User: The target is [ribosomal protein bS18]-alanine N-acetyltransferase from Shewanella.

Target sequence: MIKPEPYIIRPLMEADLDAMAKIETSAHSHPWSLANLADCFGRLYHGIGLFVTQESMPETLVGFALVQQIVDEASLLDICISPERQGLGLGRQLMAQLIQDAISREAVVIMLEVRESNFGAIQLYQSLGFIEVSRRKNYYQTPIGNEDAILMDLALV

Starting nanobody, numbered sequentially along the chain: QVQLQESGGGLVQAGGSLRLSCAASGRIDSLGIIGWFRQAPGKEREFVATVLIAIDGDVYADFVKGRFTLSRDNAKNMVYLQMNSLKPEDTAVYYCGAANGIAGFRRPEGYDYWGQGTQVTVSS

Computed backbone of the complex, before any changes:
Amino acid sequence: MIKPEPYIIRPLMEADLDAMAKIETSAHSHPWSLANLADCFGRLYHGIGLFVTQESMPETLVGFALVQQIVDEASLLDICISPERQGLGLGRQLMAQLIQDAISREAVVIMLEVRESNFGAIQLYQSLGFIEVSRRKNYYQTPIGNEDAILMDLALV
Amino acid sequence: QVQLQESGGGLVQAGGSLRLSCAASGRIDSLGIIGWFRQAPGKEREFVATVLIAIDGDVYADFVKGRFTLSRDNAKNMVYLQMNSLKPEDTAVYYCGAANGIAGFRRPEGYDYWGQGTQVTVSS
């Protein structure tokens, strides 16, 4: 088995914003704007980045997650991995860290919304204990029509 | 199907230590949670501490934080609870529980498999 690159997870900083926007644009069909990403550095937001490190080179952002927590309710607003590093279990590593962080901030629930067609993400969330609690019909626009959003919760109590 | 067996209980003086063990019949690294509850006579089963295996984390009840420590040995399918600075109030039957996911890990209803319990008695 090869594990060719060490990965680290750390809090996002405003200096990471341009790298975040590049991953966001490459990983999502309807990416958030730079301005929307920048808004997630405020008081209620908790962003983490996944970085690859290599000898003699600066760390490179390869994925991130953005969480908003209001009192004891956390919402996963965005999670993405750069396309060239998908399928390597890195999304699960980010999910594990953001769940641990939400528990540390005394969240009682993590909530998220996901496109019904995103089967990989849904399977990942279900494997961690997220359950579907509702659907919003025709919530997302796509090039070939609208699709539902699946709302999923993870109970932390 | 996972079978759980607790051991390591006993009689100890206040201020003393005990180490509880939970042996699983199968691989613990395929579980979501494996953790500890306790039940004193006439009381409900109370959350003590759990390993969130699916996310590689530990959670402790507030009343035992700082005195109890979780550890595990995946090769032996064992989870341990090191109990230090024991108080008479810690007297109870301690149960090991497990489930495939992490939802509801602070409540007995979140666990699908249980051991038979081990008695811990702390004398003054």

Model: The structures and binding effects here, however plausible, are all computed rather than measured.

User: Round 1. I claim the I55H/G104I variant is a better predicted binder than the starting design. Agree or disagree?

Model: Disagree; it is predicted to bind far worse. The binder's I55, in CDR2, lies against target helix residues A96, I99 and Q100, with a backbone hydrogen bond to Q100. Its G104, in CDR3, grazes target A155 and V157. The variant has no reliable pose. Polar histidine may suit that largely hydrophobic patch poorly, or isoleucine may strain CDR3, but the two effects cannot be separated.

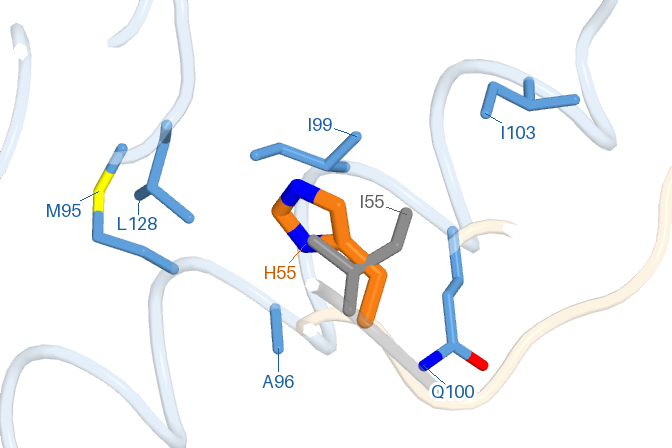
I55H, laid onto the earlier design's pose, with the old side chain gray, the new one orange and target residues including A96, I99 and Q100 blue. In every panel, a dashed line is a polar contact in that particular model; only those that persist from model to model count as bonds in the text.

User: Would R107F likely compromise the binder's hold on the target?

Model: Yes, the predicted hold is far weaker. R107, in CDR3, only brushes the target's V157, yet with phenylalanine the model finds no convincing pose. So light a contact does not explain the loss.

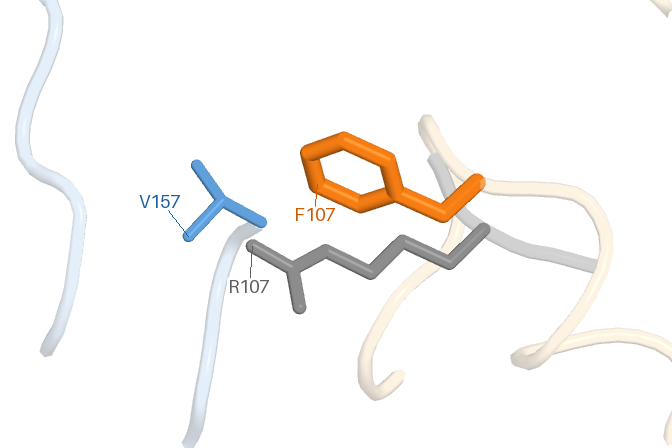
R107F beside target V157.

User: G101N: keep or toss, binding-wise?

Model: Keep; predicted binding improves greatly, and this becomes the current lead. G101, in CDR3, has no lasting contact, whereas asparagine rests on target L128 and G129. Nearby, the binder's I102 gains packing on target I99 and a backbone-to-backbone hydrogen bond with L128, and its A103 meets target G129. Replacing a flexible glycine probably helps this whole stretch settle.

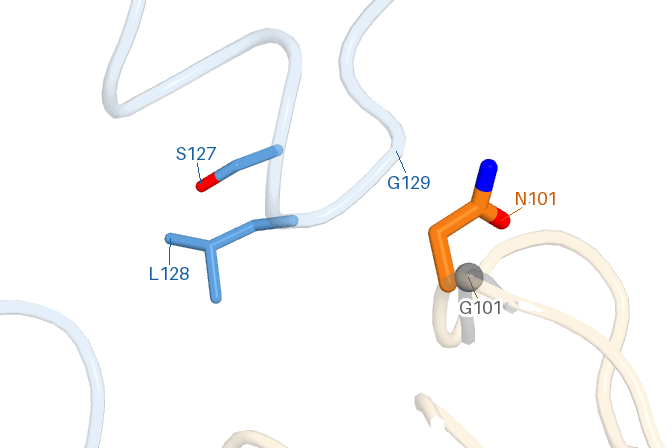
G101N with target S127, L128 and G129.

User: Round 4. Claim: the G57F variant binds better than the current lead. Agree or disagree?

Model: Agree, it is predicted to bind better, and it takes over as the current lead. G57, in CDR2, makes no stable contact, while phenylalanine lies against the target's Q100 and I103. The ring plausibly covers helix surface that glycine leaves bare.

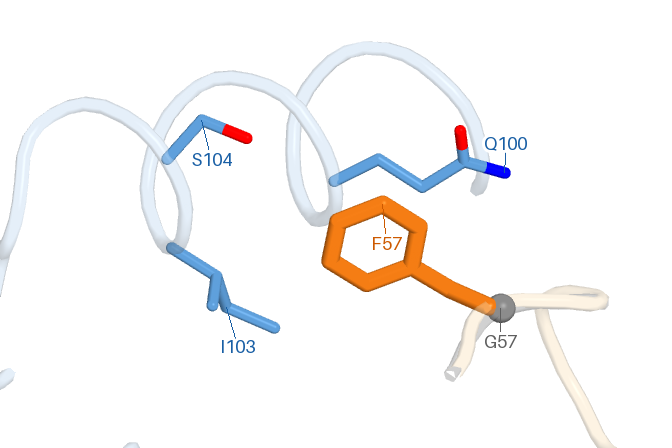
G57F with target Q100, I103 and S104.

User: Would A54P likely loosen the binder's grip?

Model: Yes, the modelled grip is far weaker. A54, in CDR2, skims target R92 and L128, and proline adds only a faint touch on S127. Meanwhile the binder's N101 leaves target L128, and its I102 loses both the I99 packing and the L128 hydrogen bond. A bulkier, more rigid residue here seems to unseat CDR3.

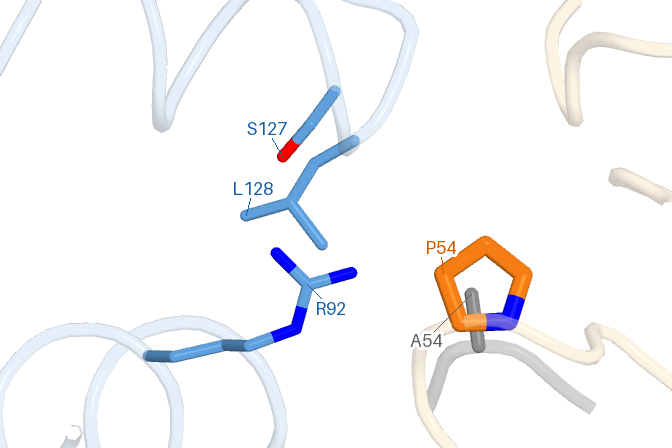
A54P with target R92, S127 and L128.

User: I33A/A103R: keep or toss?

Model: Keep; computed binding improves, and both changes enter the current lead. The binder's A103, in CDR3, touches only target G129. Arginine keeps that contact, extends over target I131, L154 and A155, hydrogen-bonds to the backbones of G129 and D153, and forms a salt bridge with D153. CDR1 position 33 has no steady contact before or after. Arginine looks the likelier contributor, though the pairing leaves that open.

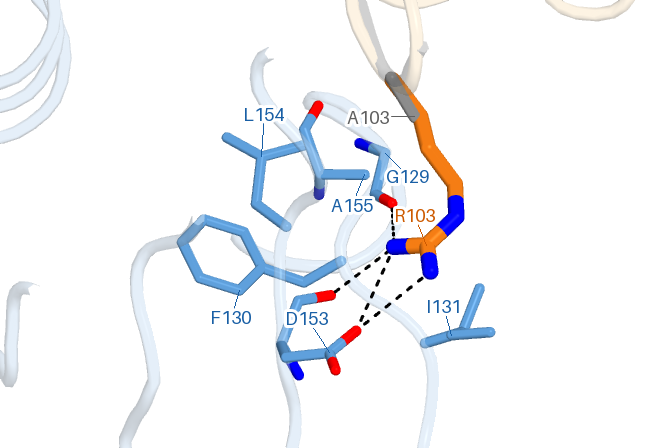
A103R with target G129, I131, D153, L154 and A155.

User: Round 7. Claim: L52G/R107Y outbinds the current lead. Agree or disagree?

Model: Disagree; it is expected to bind far worse. Glycine removes the faint contact of CDR2's L52 with target I103, while tyrosine sits on target V157, as R107 now does. The backbone hydrogen bond to target Q100 shifts from the binder's I55 to D56, and its F105 gains one with V157. However, F57 comes off target Q100 and N101 off target L128. Either change could be responsible, although round 2 also argues against an aromatic at 107.

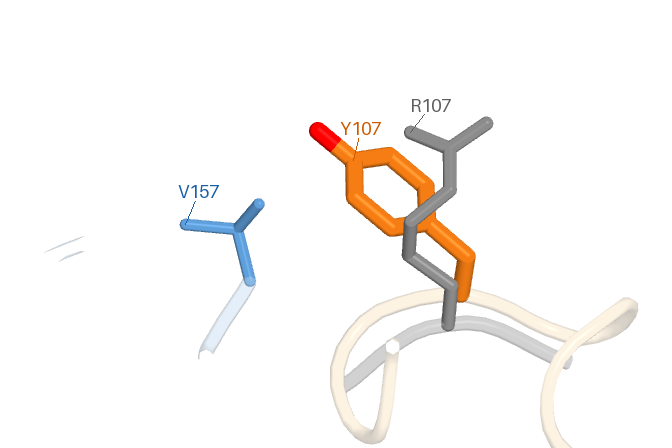
R107Y beside target V157.

User: Would G104P likely compromise the hold?

Model: Yes, the predicted hold weakens sharply. In the current lead, G104 makes a backbone-to-backbone hydrogen bond with target A155. Proline touches target A155, L156 and V157 but loses that bond, probably because it has no backbone NH to donate. The binder's N101 and I102 also let go of target L128, and I102 leaves I99.

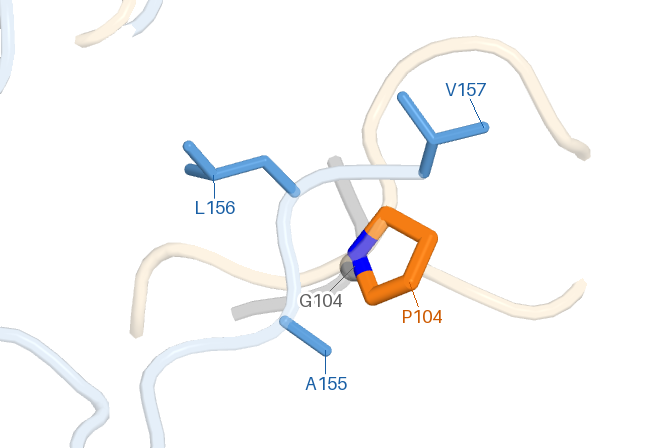
G104P with target A155, L156 and V157.

User: F57W: keep or toss?

Model: Either; predicted binding is about the same, so F57 stays. Phenylalanine covers target Q100 and I103, while tryptophan holds only Q100, and the binder's I55 stops packing on that residue. The larger ring seems tolerated without adding anything.

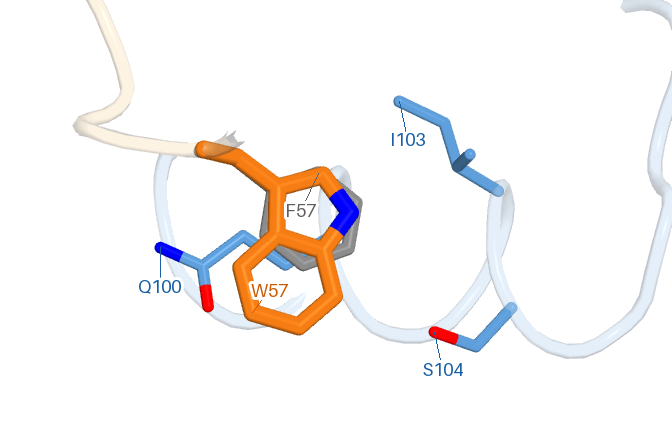
F57W with target Q100, I103 and S104.

User: Round 10. Claim: F57P is a better binder than the current lead. Agree or disagree?

Model: Disagree; it is predicted to bind far worse. Proline keeps the contact with target Q100 but loses I103. The backbone hydrogen bond to Q100 passes from the binder's I55 to D56, and I102 loses its bond to target L128. Tryptophan gives up target I103 at no clear cost, so proline's constraint on the backbone is the likelier problem.

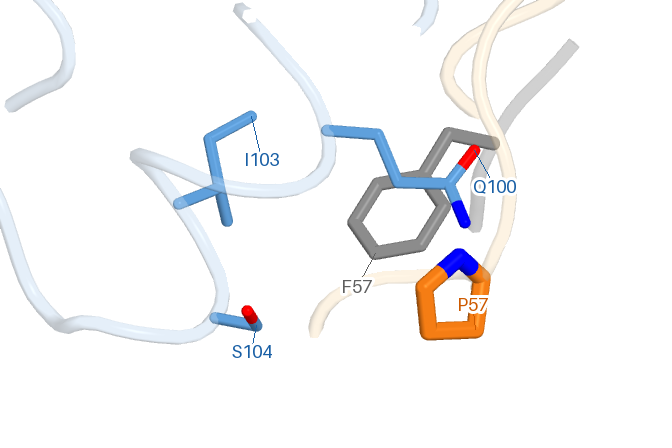
F57P with target Q100, I103 and S104.

User: Would A54T/F57I likely weaken the hold?

Model: Yes, by a large margin in the prediction. Threonine presses on target L128, which alanine only grazes, and isoleucine retains target Q100 but not I103. The binder's I55 loses its packing and hydrogen bond with Q100, and N101 loses target L128. Crowding at 54 and the missing ring at 57 may both contribute.

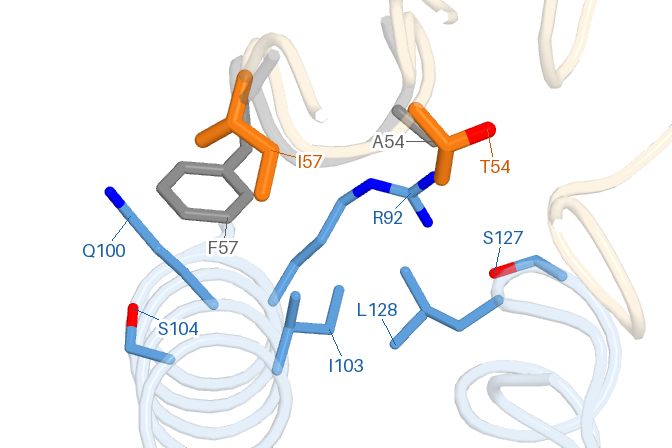
A54T/F57I with target R92, Q100, I103 and L128.

User: R103F: keep or toss?

Model: Toss; modelled binding worsens. Phenylalanine preserves arginine's packing on target G129, I131, L154 and A155, but forfeits the D153 salt bridge and the hydrogen bonds to the G129 and D153 backbones. A new bond from the binder's R107 to the target's V157 backbone does not compensate. This suggests that arginine's charged tip matters beyond the surface it covers.

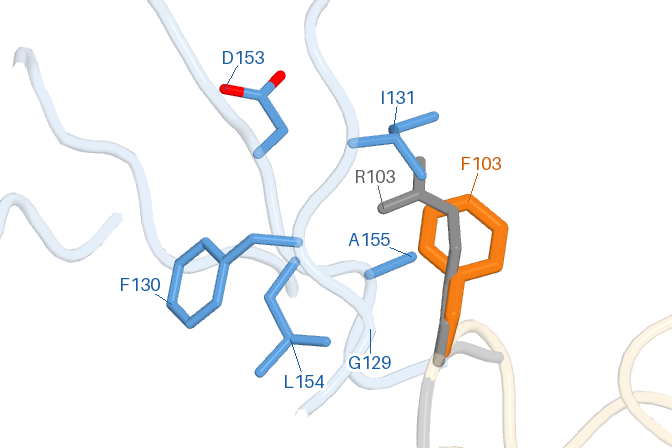
R103F with target G129, I131, D153, L154 and A155.

User: Round 13. Claim: R106K improves on the current lead's binding. Agree or disagree?

Model: Disagree; it is predicted to be about equal, and R106 stays. This CDR3 arginine rests on target V157 and hydrogen-bonds to the L156 backbone. Lysine keeps the packing and the positive charge but drops the bond, which therefore appears dispensable.

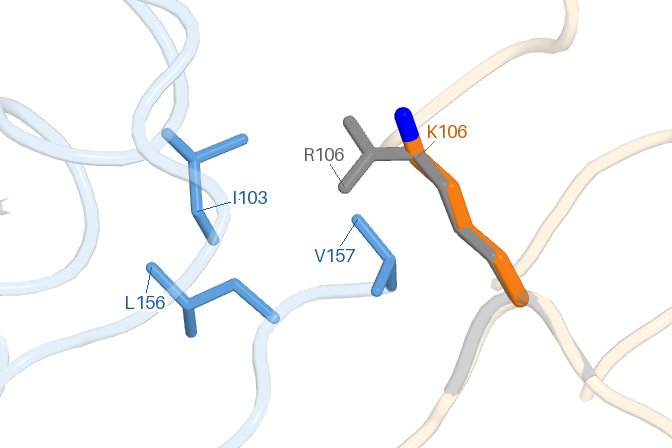
R106K with target I103, L156 and V157.

User: Would I102G likely compromise the hold?

Model: Yes, the computed hold is far weaker. I102 spans the target's helix residue I99 and strand residue L154, and its backbone bonds to L128. Glycine loses all three and merely brushes target A155. The binder's N101 comes off target L128 and G129, and I55 stops packing on Q100, while A54 settles onto L128. Isoleucine probably serves as a hydrophobic anchor that also positions its neighbors.

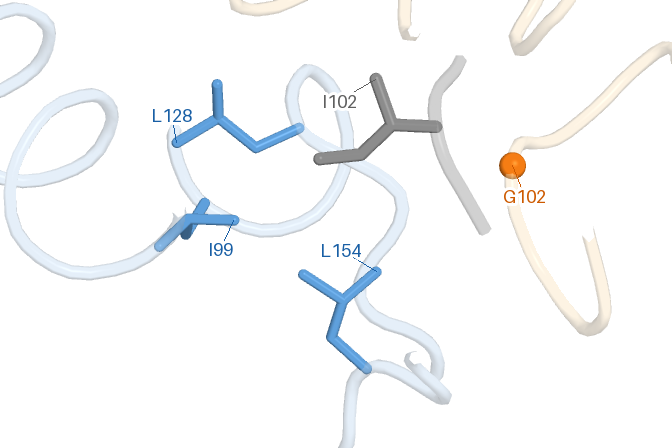
I102G with target I99, L128 and L154.

User: I34V/N100P: keep or toss?

Model: Either; predicted binding is essentially unaffected, and neither change is carried forward. CDR1 position 34 makes no regular contact as isoleucine or valine. The binder's position 100, in CDR3, just grazes target S127 as asparagine or proline. Both seem peripheral enough to accept these changes.

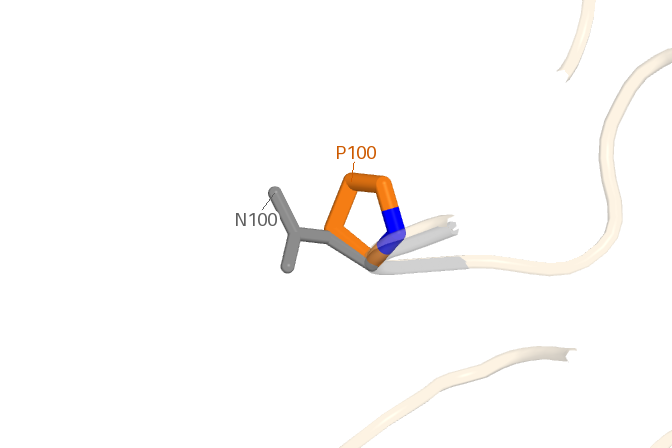
N100P, with no target residue close enough to be drawn.

User: Round 16. Claim: A54V binds better than the current lead. Agree or disagree?

Model: Disagree; it is expected to bind worse. Valine turns alanine's light touch on target L128 into real packing. But the binder's N101 loses its own contact with L128, I102 loses its hydrogen bond there, and I55 stops packing on target Q100. Proline, threonine and valine at 54 all coincide with N101 leaving L128, so larger residues here may compete with CDR3 for space.

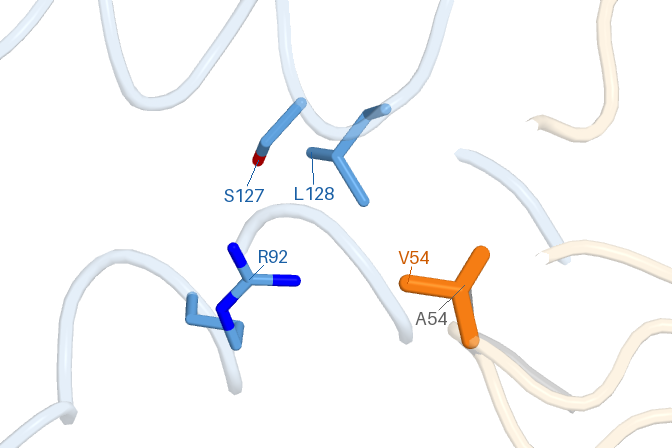
A54V with target R92, S127 and L128.

User: Would R103T likely loosen the grip?

Model: Yes, the predicted grip is weaker. Threonine still touches target G129 and bonds to the A155 backbone, but gives up arginine's hydrogen bonds, D153 salt bridge and wider packing. The binder's F105 and R106 gain backbone bonds with target V157, while N101 and I102 lose L128. Like phenylalanine, threonine lacks the long, charged side chain that seems to suit this spot.

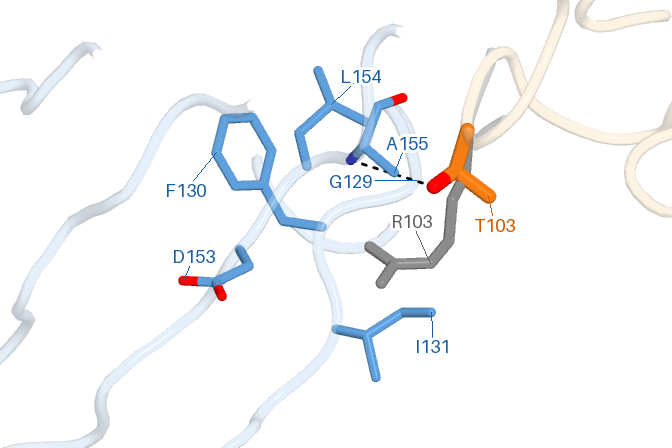
R103T with target G129, I131, D153, L154 and A155.

User: G104M: keep or toss?

Model: Either; computed binding is about the same, so G104 stays. Methionine retains the backbone hydrogen bond with target A155 and adds packing on V157. Set beside proline, this suggests that the position can take a flexible side chain as long as the backbone bond survives.

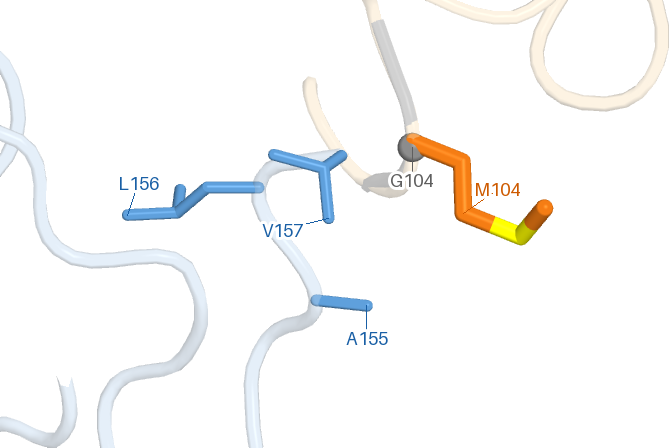
G104M with target A155, L156 and V157.

User: Which design is best overall, and what does this target want from a binder?

Model: The best is the round 6 design, carrying I33A/G57F/G101N/A103R. It is predicted to bind far better than the start, with a confidently modelled interface.

Final sequence: QVQLQESGGGLVQAGGSLRLSCAASGRIDSLGAIGWFRQAPGKEREFVATVLIAIDFDVYADFVKGRFTLSRDNAKNMVYLQMNSLKPEDTAVYYCGAANNIRGFRRPEGYDYWGQGTQVTVSS

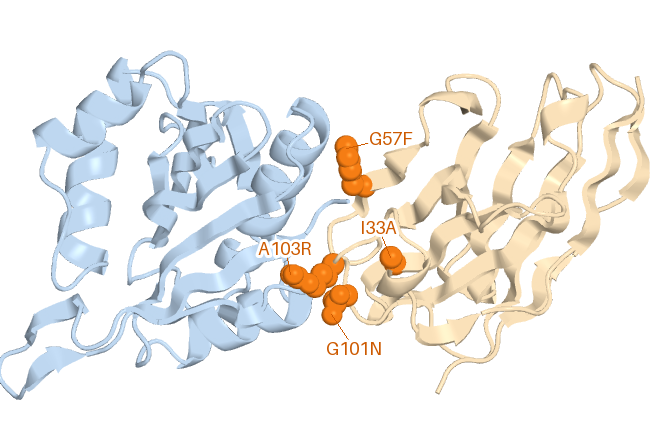
The whole final complex, with the target pale blue, the binder pale orange and the side chains that differ from the start as orange spheres.

The predictions favor a CDR3 that follows the target from L128 and G129 to its terminal V157. In the binder, that means asparagine rather than glycine at 101, a hydrophobic anchor such as I102 between target I99 and L154, and a long, positive R103 reaching target D153. Position 104 should keep its backbone bond to target A155, as glycine and methionine do. F105 covers target I103 and L156, though it is never varied, and 106 accepts arginine or lysine.

In CDR2, the favored arrangement has I55 against the target helix at A96, I99 and Q100, an aromatic ring at 57 over Q100, and a small alanine at 54.

The predictions disfavor proline at binder positions 54, 57 and 104, extra bulk at 54, glycine at 102, uncharged replacements for R103 and probably aromatics at 107. Added contacts do not guarantee a gain: every variant that pulls the binder's N101 or I102 off target L128 is predicted to bind worse, whatever it picks up elsewhere.